# Mutating a minibinder against a bacterial PKD domain-containing protein

The target was a PKD domain-containing protein from bacteria.

Target sequence: MQVVTLADIARFRPTAGVQRMEPDGWVVVGLPANFYALVDPQVVPGELLGQPADVRFTPVSWHWDYGDGASATRATKGGTWAGLGLREFDATPTSHVYRSPGDYTVRLSIRYRAEYRIGGGAFVPIAGTIVLPANELRITAGGAKTVLVDRDCTVAPRGPGC

Starting minibinder: MSIKELAKFVKEKLIESAKEKGYKVEVTEEDDENGKYVLKVEDPESGSRAPLLLSKDKDSDKLRILVVQLSGKKDANVTVEGDNVNLEFEEKKQ

Backbone model:
């Protein structure tokens, strides 16, 4: 076999990746919103050159269009704040800060490299990459007000519970 | 009153205030142990929405209520005076 190309594997189709976010569906202007992806390497069985074959798709980069004019290509799928050992509203490798209130549509594209094998042998790299979209997120960014409530009755004798 | 007791008191009063005014309220985070709550509040008449985040303030020994003003015709306002905790959607000021 000389060279297997991306065109040769066009019938092999990985499951679409999924993007999620924290907070779910809304954003505080000026604080990080945490976008991350759920996607892993996948082995897709099929037929190649008349023989049983597998194609392994490996995600290698994540391109977010945040819908506010900003975009970024990231080297990781990210994760939840908890999964990364971070606090709510900490920046993450895949987070974004919105500067204006509004409704935004967030788009994610995932770039994959591919490898094939025929008859259960070792995987062989295929030149190039493919780019596939994940789901869109429709989000609302809003400004915030802070209300502080004092619990010390000697300082605030008319506070709650005093 | 501890921060977690105060947080629970204020959370319950916010829910009471919302229900009294016919607002929809969903508790999406409820952490009694740490006094952390997220309430998603919506005025069904105007469609205005405001998540409320209750937690201990990072820089003080006080309860913080973060009132997030999402897109909509009205803004949410929270006032705390004595035992009275009021949540109300009001027309945006120009």
């Amino acid at each position: 076999m000389q060279v297997v190309t991306l065109a040769d594997i066009a019938r092999f189709r990985p499951t679409a990746g999924v993007q999620r976010m924290e907070p779910d569906g809304w954003v505080v202007v000026g604080l990080p919103a945490n976008f991350y992806a759920l996607v892993d390497p996948q082995v897709v069985p099929g037929e190649l050159l008349g023989q049983p074959a597998d194609v392994r798709f490996t995600p290698v980069s994540w391109h977010w269009d945040y819908g506010d004019g900003a975009s970024a290509t990231r080297a990781t799928k990210g994760g939840t704040w908890a999964g990364l050992g971070l606090r709510e509203f900490d920046a993450t490798p895949t987070s974004h800060v919105y500067r204006s209130p509004g409704d935004y549509t967030v788009r994610l594209s995932i770039r994959y490299r591919a490898e094939y094998r025929i008859g259960g042998g070792a995987f062989v790299p295929i030149a190039g990459t493919i780019v596939l979209p994940a789901n869109e997120l429709r989000i609302t960014a809003g400004g915030a007000k802070t209300v502080l409530v004092d619990r010390d009755c000697t300082v605030a004798p008319r506070g709650p519970g005093c | 009153m501890s921060i977690k007791e105060l947080a629970k008191f204020v959370k319950e009063k916010l829910i009471e205030s919302a229900k009294e005014k016919g607002y929809k309220v969903e508790v999406t985070e409820e952490d009694d142990e740490n006094g952390k709550y997220v309430l998603k509040v919506e005025d069904p008449e105007s469609g205005s929405r405001a998540p409320l985040l209750l937690s201990k303030d990072k820089d003080s020994d006080k309860l913080r209520i973060l009132v997030v003003q999402l897109s909509g015709k009205k803004d949410a306002n929270v006032t705390v005076e004595g035992d009275n905790v009021n949540l109300e959607f009001e027309e945006k000021k120009q």

All structures and binding changes described here were computed by a model, not observed in experiments.

## L70V

Binder L70, on strand 4, packed against target W26 and T140. Replacing it with valine was predicted to impair binding. V70 still touched W26 but not T140, suggesting that the shorter side chain could not span both. The starting design remained the parent, the best design so far.

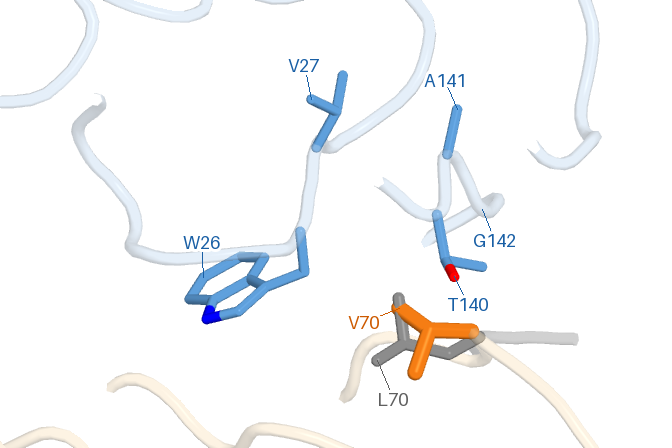
L70V beside target W26 and T140, with the old side chain gray, the new one orange and target residues blue. Only one of the repeated predictions is pictured each time, with dashes for its possible hydrogen bonds; some don't hold up in repeat predictions, and the text doesn't count them.

## D61K

In a binder loop, D61 formed a salt bridge with target R151. Reversing its charge left predicted binding about the same, and the mutation was not kept. K61 found no steady partner, while binder L63 gained packing on target V149. The salt bridge seemed dispensable, perhaps because water competes well for exposed charges.

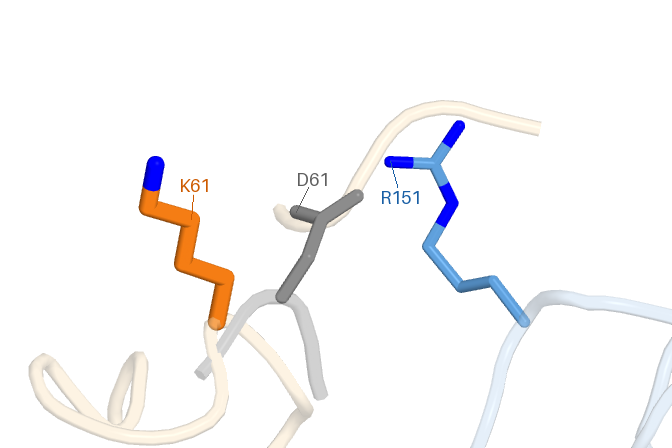
D61K with target R151.

## L66E, L70M and S71D

Along binder strand 4, L66 packed on target A144, L70 lay against W26 and T140, and S71 grazed D103 and T140. The triple variant was expected to be a weaker binder and was dropped.

E66 and M70 kept the old contacts, and D71 only brushed T140. Target W26 lost binder V68 but gained binder K40. Placing acids against a partly nonpolar surface may have been costly, though no mutation was tested separately.

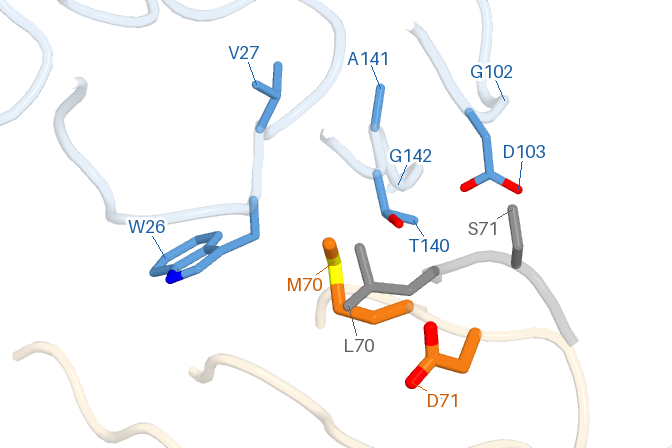
L70M and S71D near target W26, D103 and T140.

## L53H

Binder L53, on strand 3, rested on the target's aromatic W26 and F89. Histidine here was predicted to improve binding, and this variant became the parent.

H53 retained both contacts and added a hydrogen bond to target E88. Its flat ring with polar nitrogens probably suited a spot where aromatic residues adjoin an acid. Elsewhere in the binder, V38 gained packing on target W26, K40 hydrogen-bonded to the target's D24 backbone, and L66 left target A144.

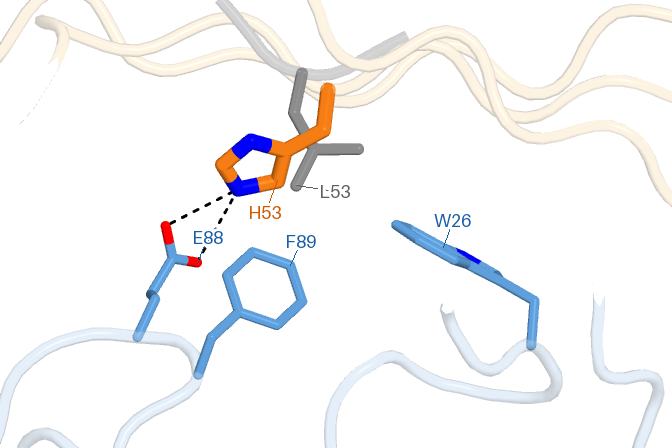
L53H among target W26, E88 and F89.

## L63W, Q69L and L70Y

On binder strand 4, L63 and Q69 made backbone hydrogen bonds to target V149 and G143, respectively, while L70 packed on W26 and T140. Together, the mutations were predicted to impair binding severely, so the parent stayed.

Those contacts survived, and L69 added packing on target G143 and K145. However, binder M1 and R49 lost hydrogen bonds to target R151 and T140, and binder I65 lost its packing on V147. The bulky aromatics may have shifted the strand's fit.

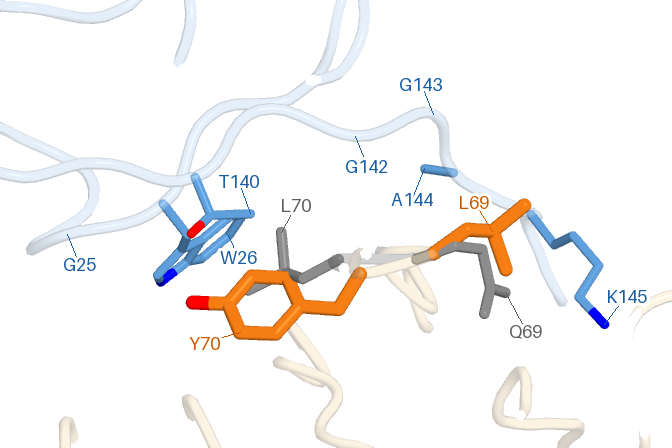
L70Y and Q69L with target W26, T140, G143 and K145.

## F9V, L70S and E81R

Binder F9, in helix 1, packed on target P160, L70 covered W26 and T140, and E81, on strand 5, only skimmed R158. This combination was expected to be a much weaker binder and was discarded.

V9 still reached P160, but S70 and R81 had no steady contacts. Binder H53 also lost target F89, and V38 lost W26, although binder R64 gained a salt bridge to E88. A small polar residue at 70 plausibly contributed, in line with L70V.

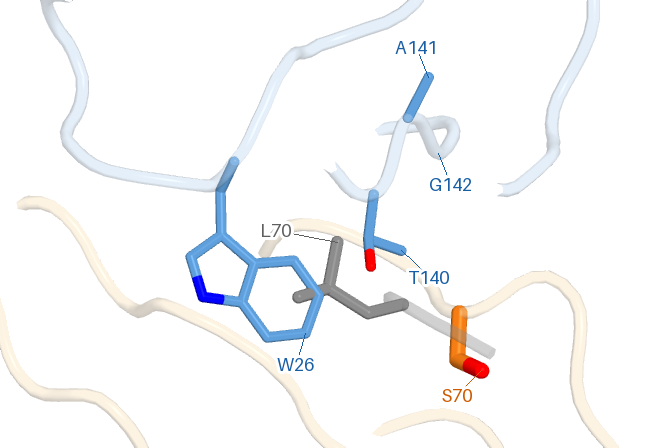
L70S beside target W26 and T140.

## K36R, H53L and D61N

Binder K36, on strand 2, packed against target E88 and formed a salt bridge with it. H53 touched W26 and F89 and hydrogen-bonded to E88, while D61 paired with R151. A large impairment of binding was predicted, and the parent was retained.

R36 kept the salt bridge and N61 hydrogen-bonded to R151, but L53 touched only F89. Undoing L53H probably cost something, though the other mutations may have added to the loss.

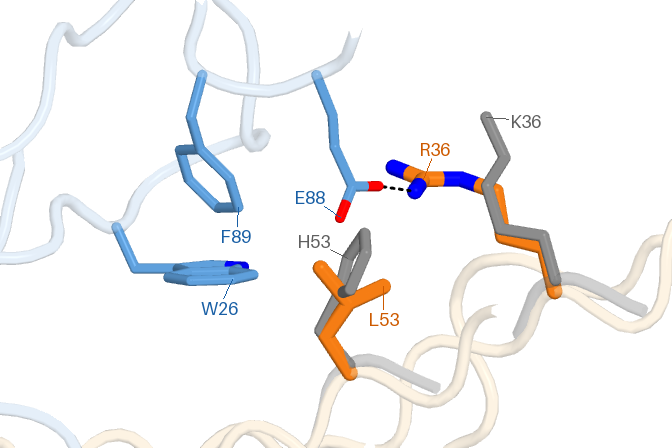
H53L and K36R around target W26, E88 and F89.

## K58Y

Binder loop residue K58 sat close to target R87, another positive charge. With tyrosine there, the variant was expected to be a far weaker binder, and it was set aside. It could not be placed on the target with confidence, so its contacts offered no explanation. Removing an apparent repulsion did not guarantee a predicted gain.

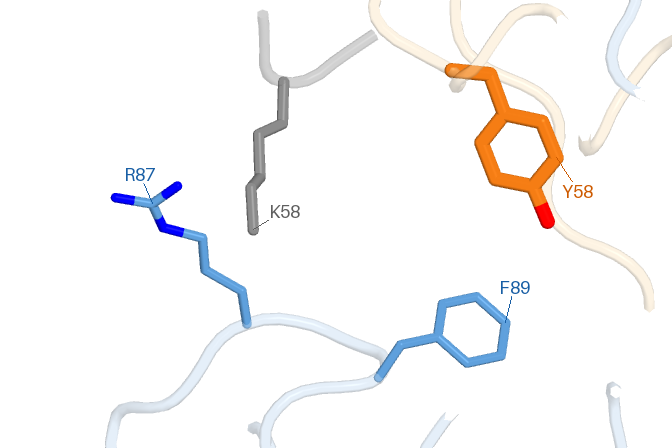
K58Y laid onto the parent's pose, near target R87 and F89.

## F9T

The ring of binder F9 lay against target P160. Threonine was predicted to make little difference to binding and was not adopted. T9 hardly reached P160, but binder V10 now packed there and M1 touched target G161. These neighbors may have compensated for the missing ring.

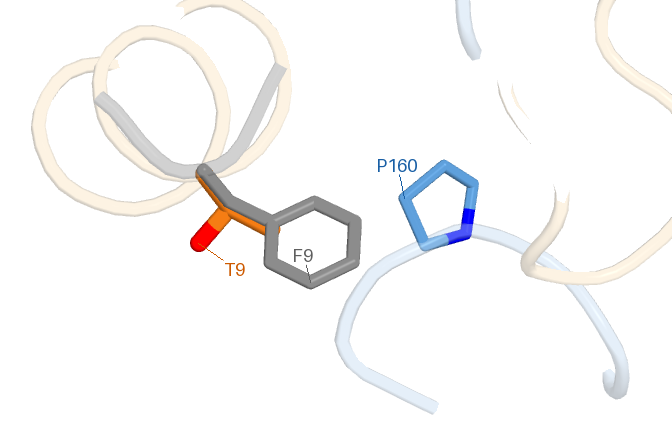
F9T next to target P160.

## D61E

This mutation lengthened binder D61, the salt-bridge partner of target R151. Predicted binding was essentially unchanged, as was the choice of parent. E61 preserved the bridge, while binder M1 lost its backbone hydrogen bond to R151. As with D61K, this loop position appeared tolerant.

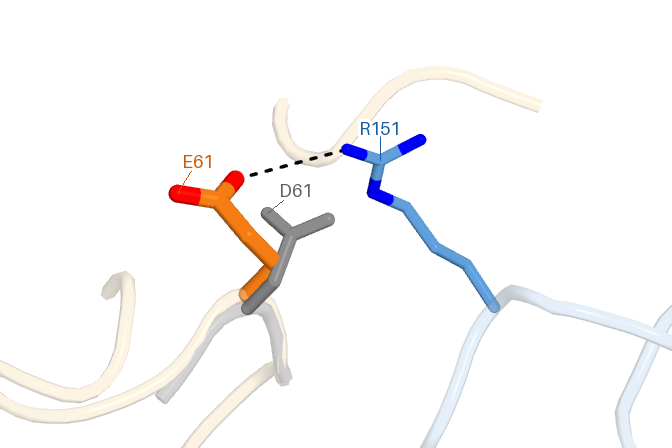
D61E with target R151.

## D57G, L66R and A76K

In the parent, loop residue D57 packed on target L148, L66 now rested on F89, and A76, on strand 5, grazed K145. The variant was expected to bind about as well as the parent and was not carried forward.

G57 lost its contact, R66 packed on target L31 and A144, and K76 remained marginal. Binder D61 gained a backbone hydrogen bond to target R151 as M1 lost its own. Gains and losses may have canceled.

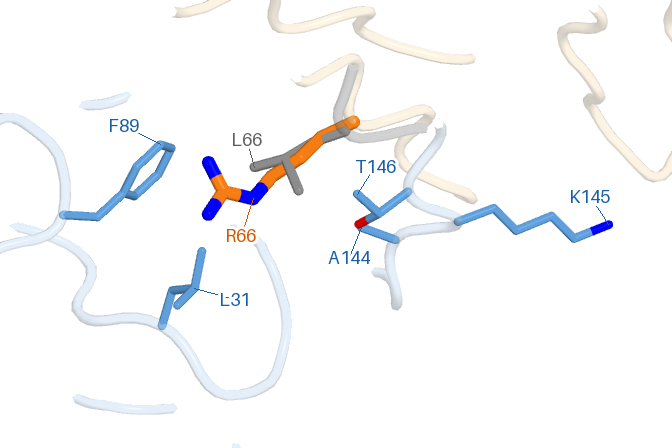
L66R among target L31, F89 and A144.

## I65V

Binder I65, on strand 4, both packed on target V147 and hydrogen-bonded to it, backbone to backbone. Valine was predicted neither to improve nor to impair binding appreciably, and the parent stayed. V65 lost the packing but kept the hydrogen bond, suggesting that strand pairing mattered more here than the extra carbon.

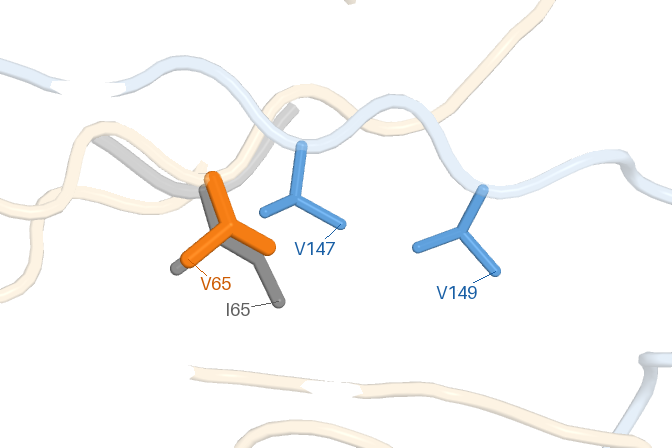
I65V opposite target V147 and V149.

## D57E, K58N and L66A

Binder D57 touched target L148, K58 lay near R87, and L66 packed on F89. Changing all three gave what was expected to be a much weaker binder, which was dropped.

E57 held on to L148, but N58 only brushed R87, and A66 left F89 and merely grazed K145. Binder V38 also lost target W26. Lost packing at 66 or lost positive charge at 58 could have been responsible, and the latter would agree with K58Y.

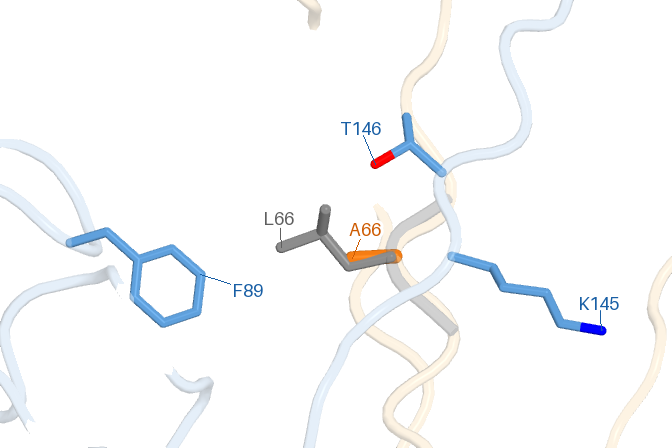
L66A near target F89, K145 and T146.

## P51F, H53Y and S71H

Binder P51, on strand 3, packed on target W26. H53 engaged W26, F89 and E88, and S71 lightly touched D103 and T140. These mutations were predicted to impair binding and were not kept.

F51 and Y53 both packed on W26, and Y53 hydrogen-bonded to E88 but missed F89. H71 just grazed D103. Binder K40 and R49 lost hydrogen bonds to target D24 and T140. The larger rings may have crowded the area around W26.

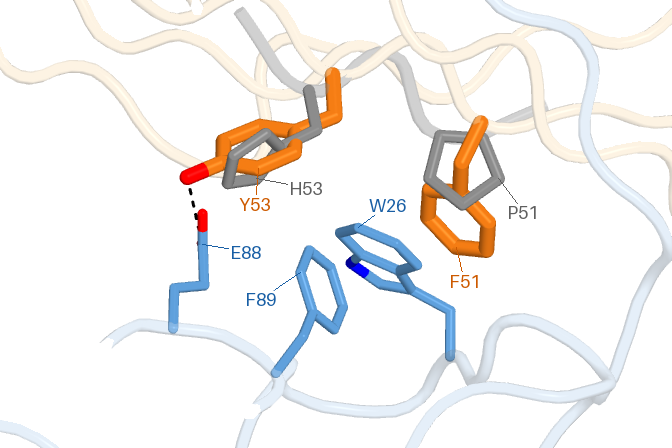
H53Y and P51F with target W26, E88 and F89.

## E29D, K40N and I65V

Binder E29, on strand 1, lay near the like-charged target E88. K40, on strand 2, hydrogen-bonded to the D24 backbone, and I65 paired with and packed on V147. No real change in binding was predicted, so the parent stood.

D29 stayed near E88, N40 gave up the hydrogen bond, and V65 again kept only its backbone contact. Binder H53 traded packing on target W26 for E88. None of the lost contacts looked essential in this setting.

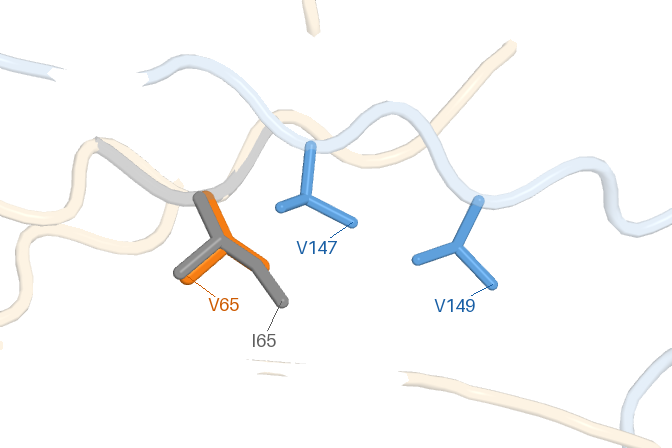
I65V alongside target V147 and V149.

## A50I, P51V and K58R

On binder strand 3, A50 had no steady target contact and P51 packed on target W26. In the loop, K58 lay near target R87. This variant was expected to be a stronger binder and replaced the parent.

I50 still made no steady contact, and V51 stayed on W26. R58 packed against R87 and formed a salt bridge with target D90, although binder K40 and R49 lost their hydrogen bonds to the target. Arginines can stack despite their like charges, especially beside an acid. Isoleucine and valine also suit strands better than alanine and proline, so the credit could not be assigned to any one mutation.

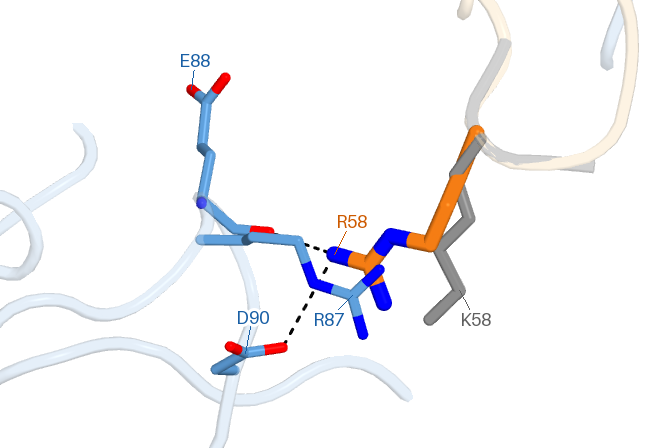
K58R with target R87, E88 and D90.

## The final design

The best design carried L53H, A50I, P51V and K58R. It was expected to be a far stronger binder than the starting design, and its interface was modeled with confidence.

Final sequence: MSIKELAKFVKEKLIESAKEKGYKVEVTEEDDENGKYVLKVEDPESGSRIVLHLSKDRDSDKLRILVVQLSGKKDANVTVEGDNVNLEFEEKKQ

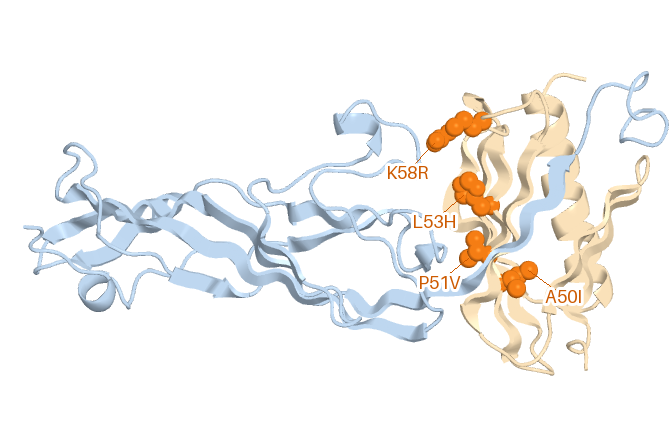
The final complex, with the target pale blue, the binder pale orange and side chains that differ from the start as orange spheres.

## What this target wants

The predictions favored a binder strand whose backbone, at positions 63, 65, 67 and 69, paired with target V149, V147, K145 and G143. Nonpolar side chains flanked it, with binder L6 and V80 on target V149 and P160, and binder V38 and V51 on W26.

At binder position 53, they favored histidine, which combined packing on target W26 and F89 with a hydrogen bond to E88. At 58, they favored a long, positive side chain, with arginine reaching target D90. At 70, near target T140, they favored leucine: every variant replacing it fared worse, though only valine was tested alone.

Binder positions 9, 61 and 65 tolerated the single mutations tried. The predictions argued against shortening L70, placing tyrosine at 58 and, less certainly, introducing several bulky aromatics together along the contacting strands.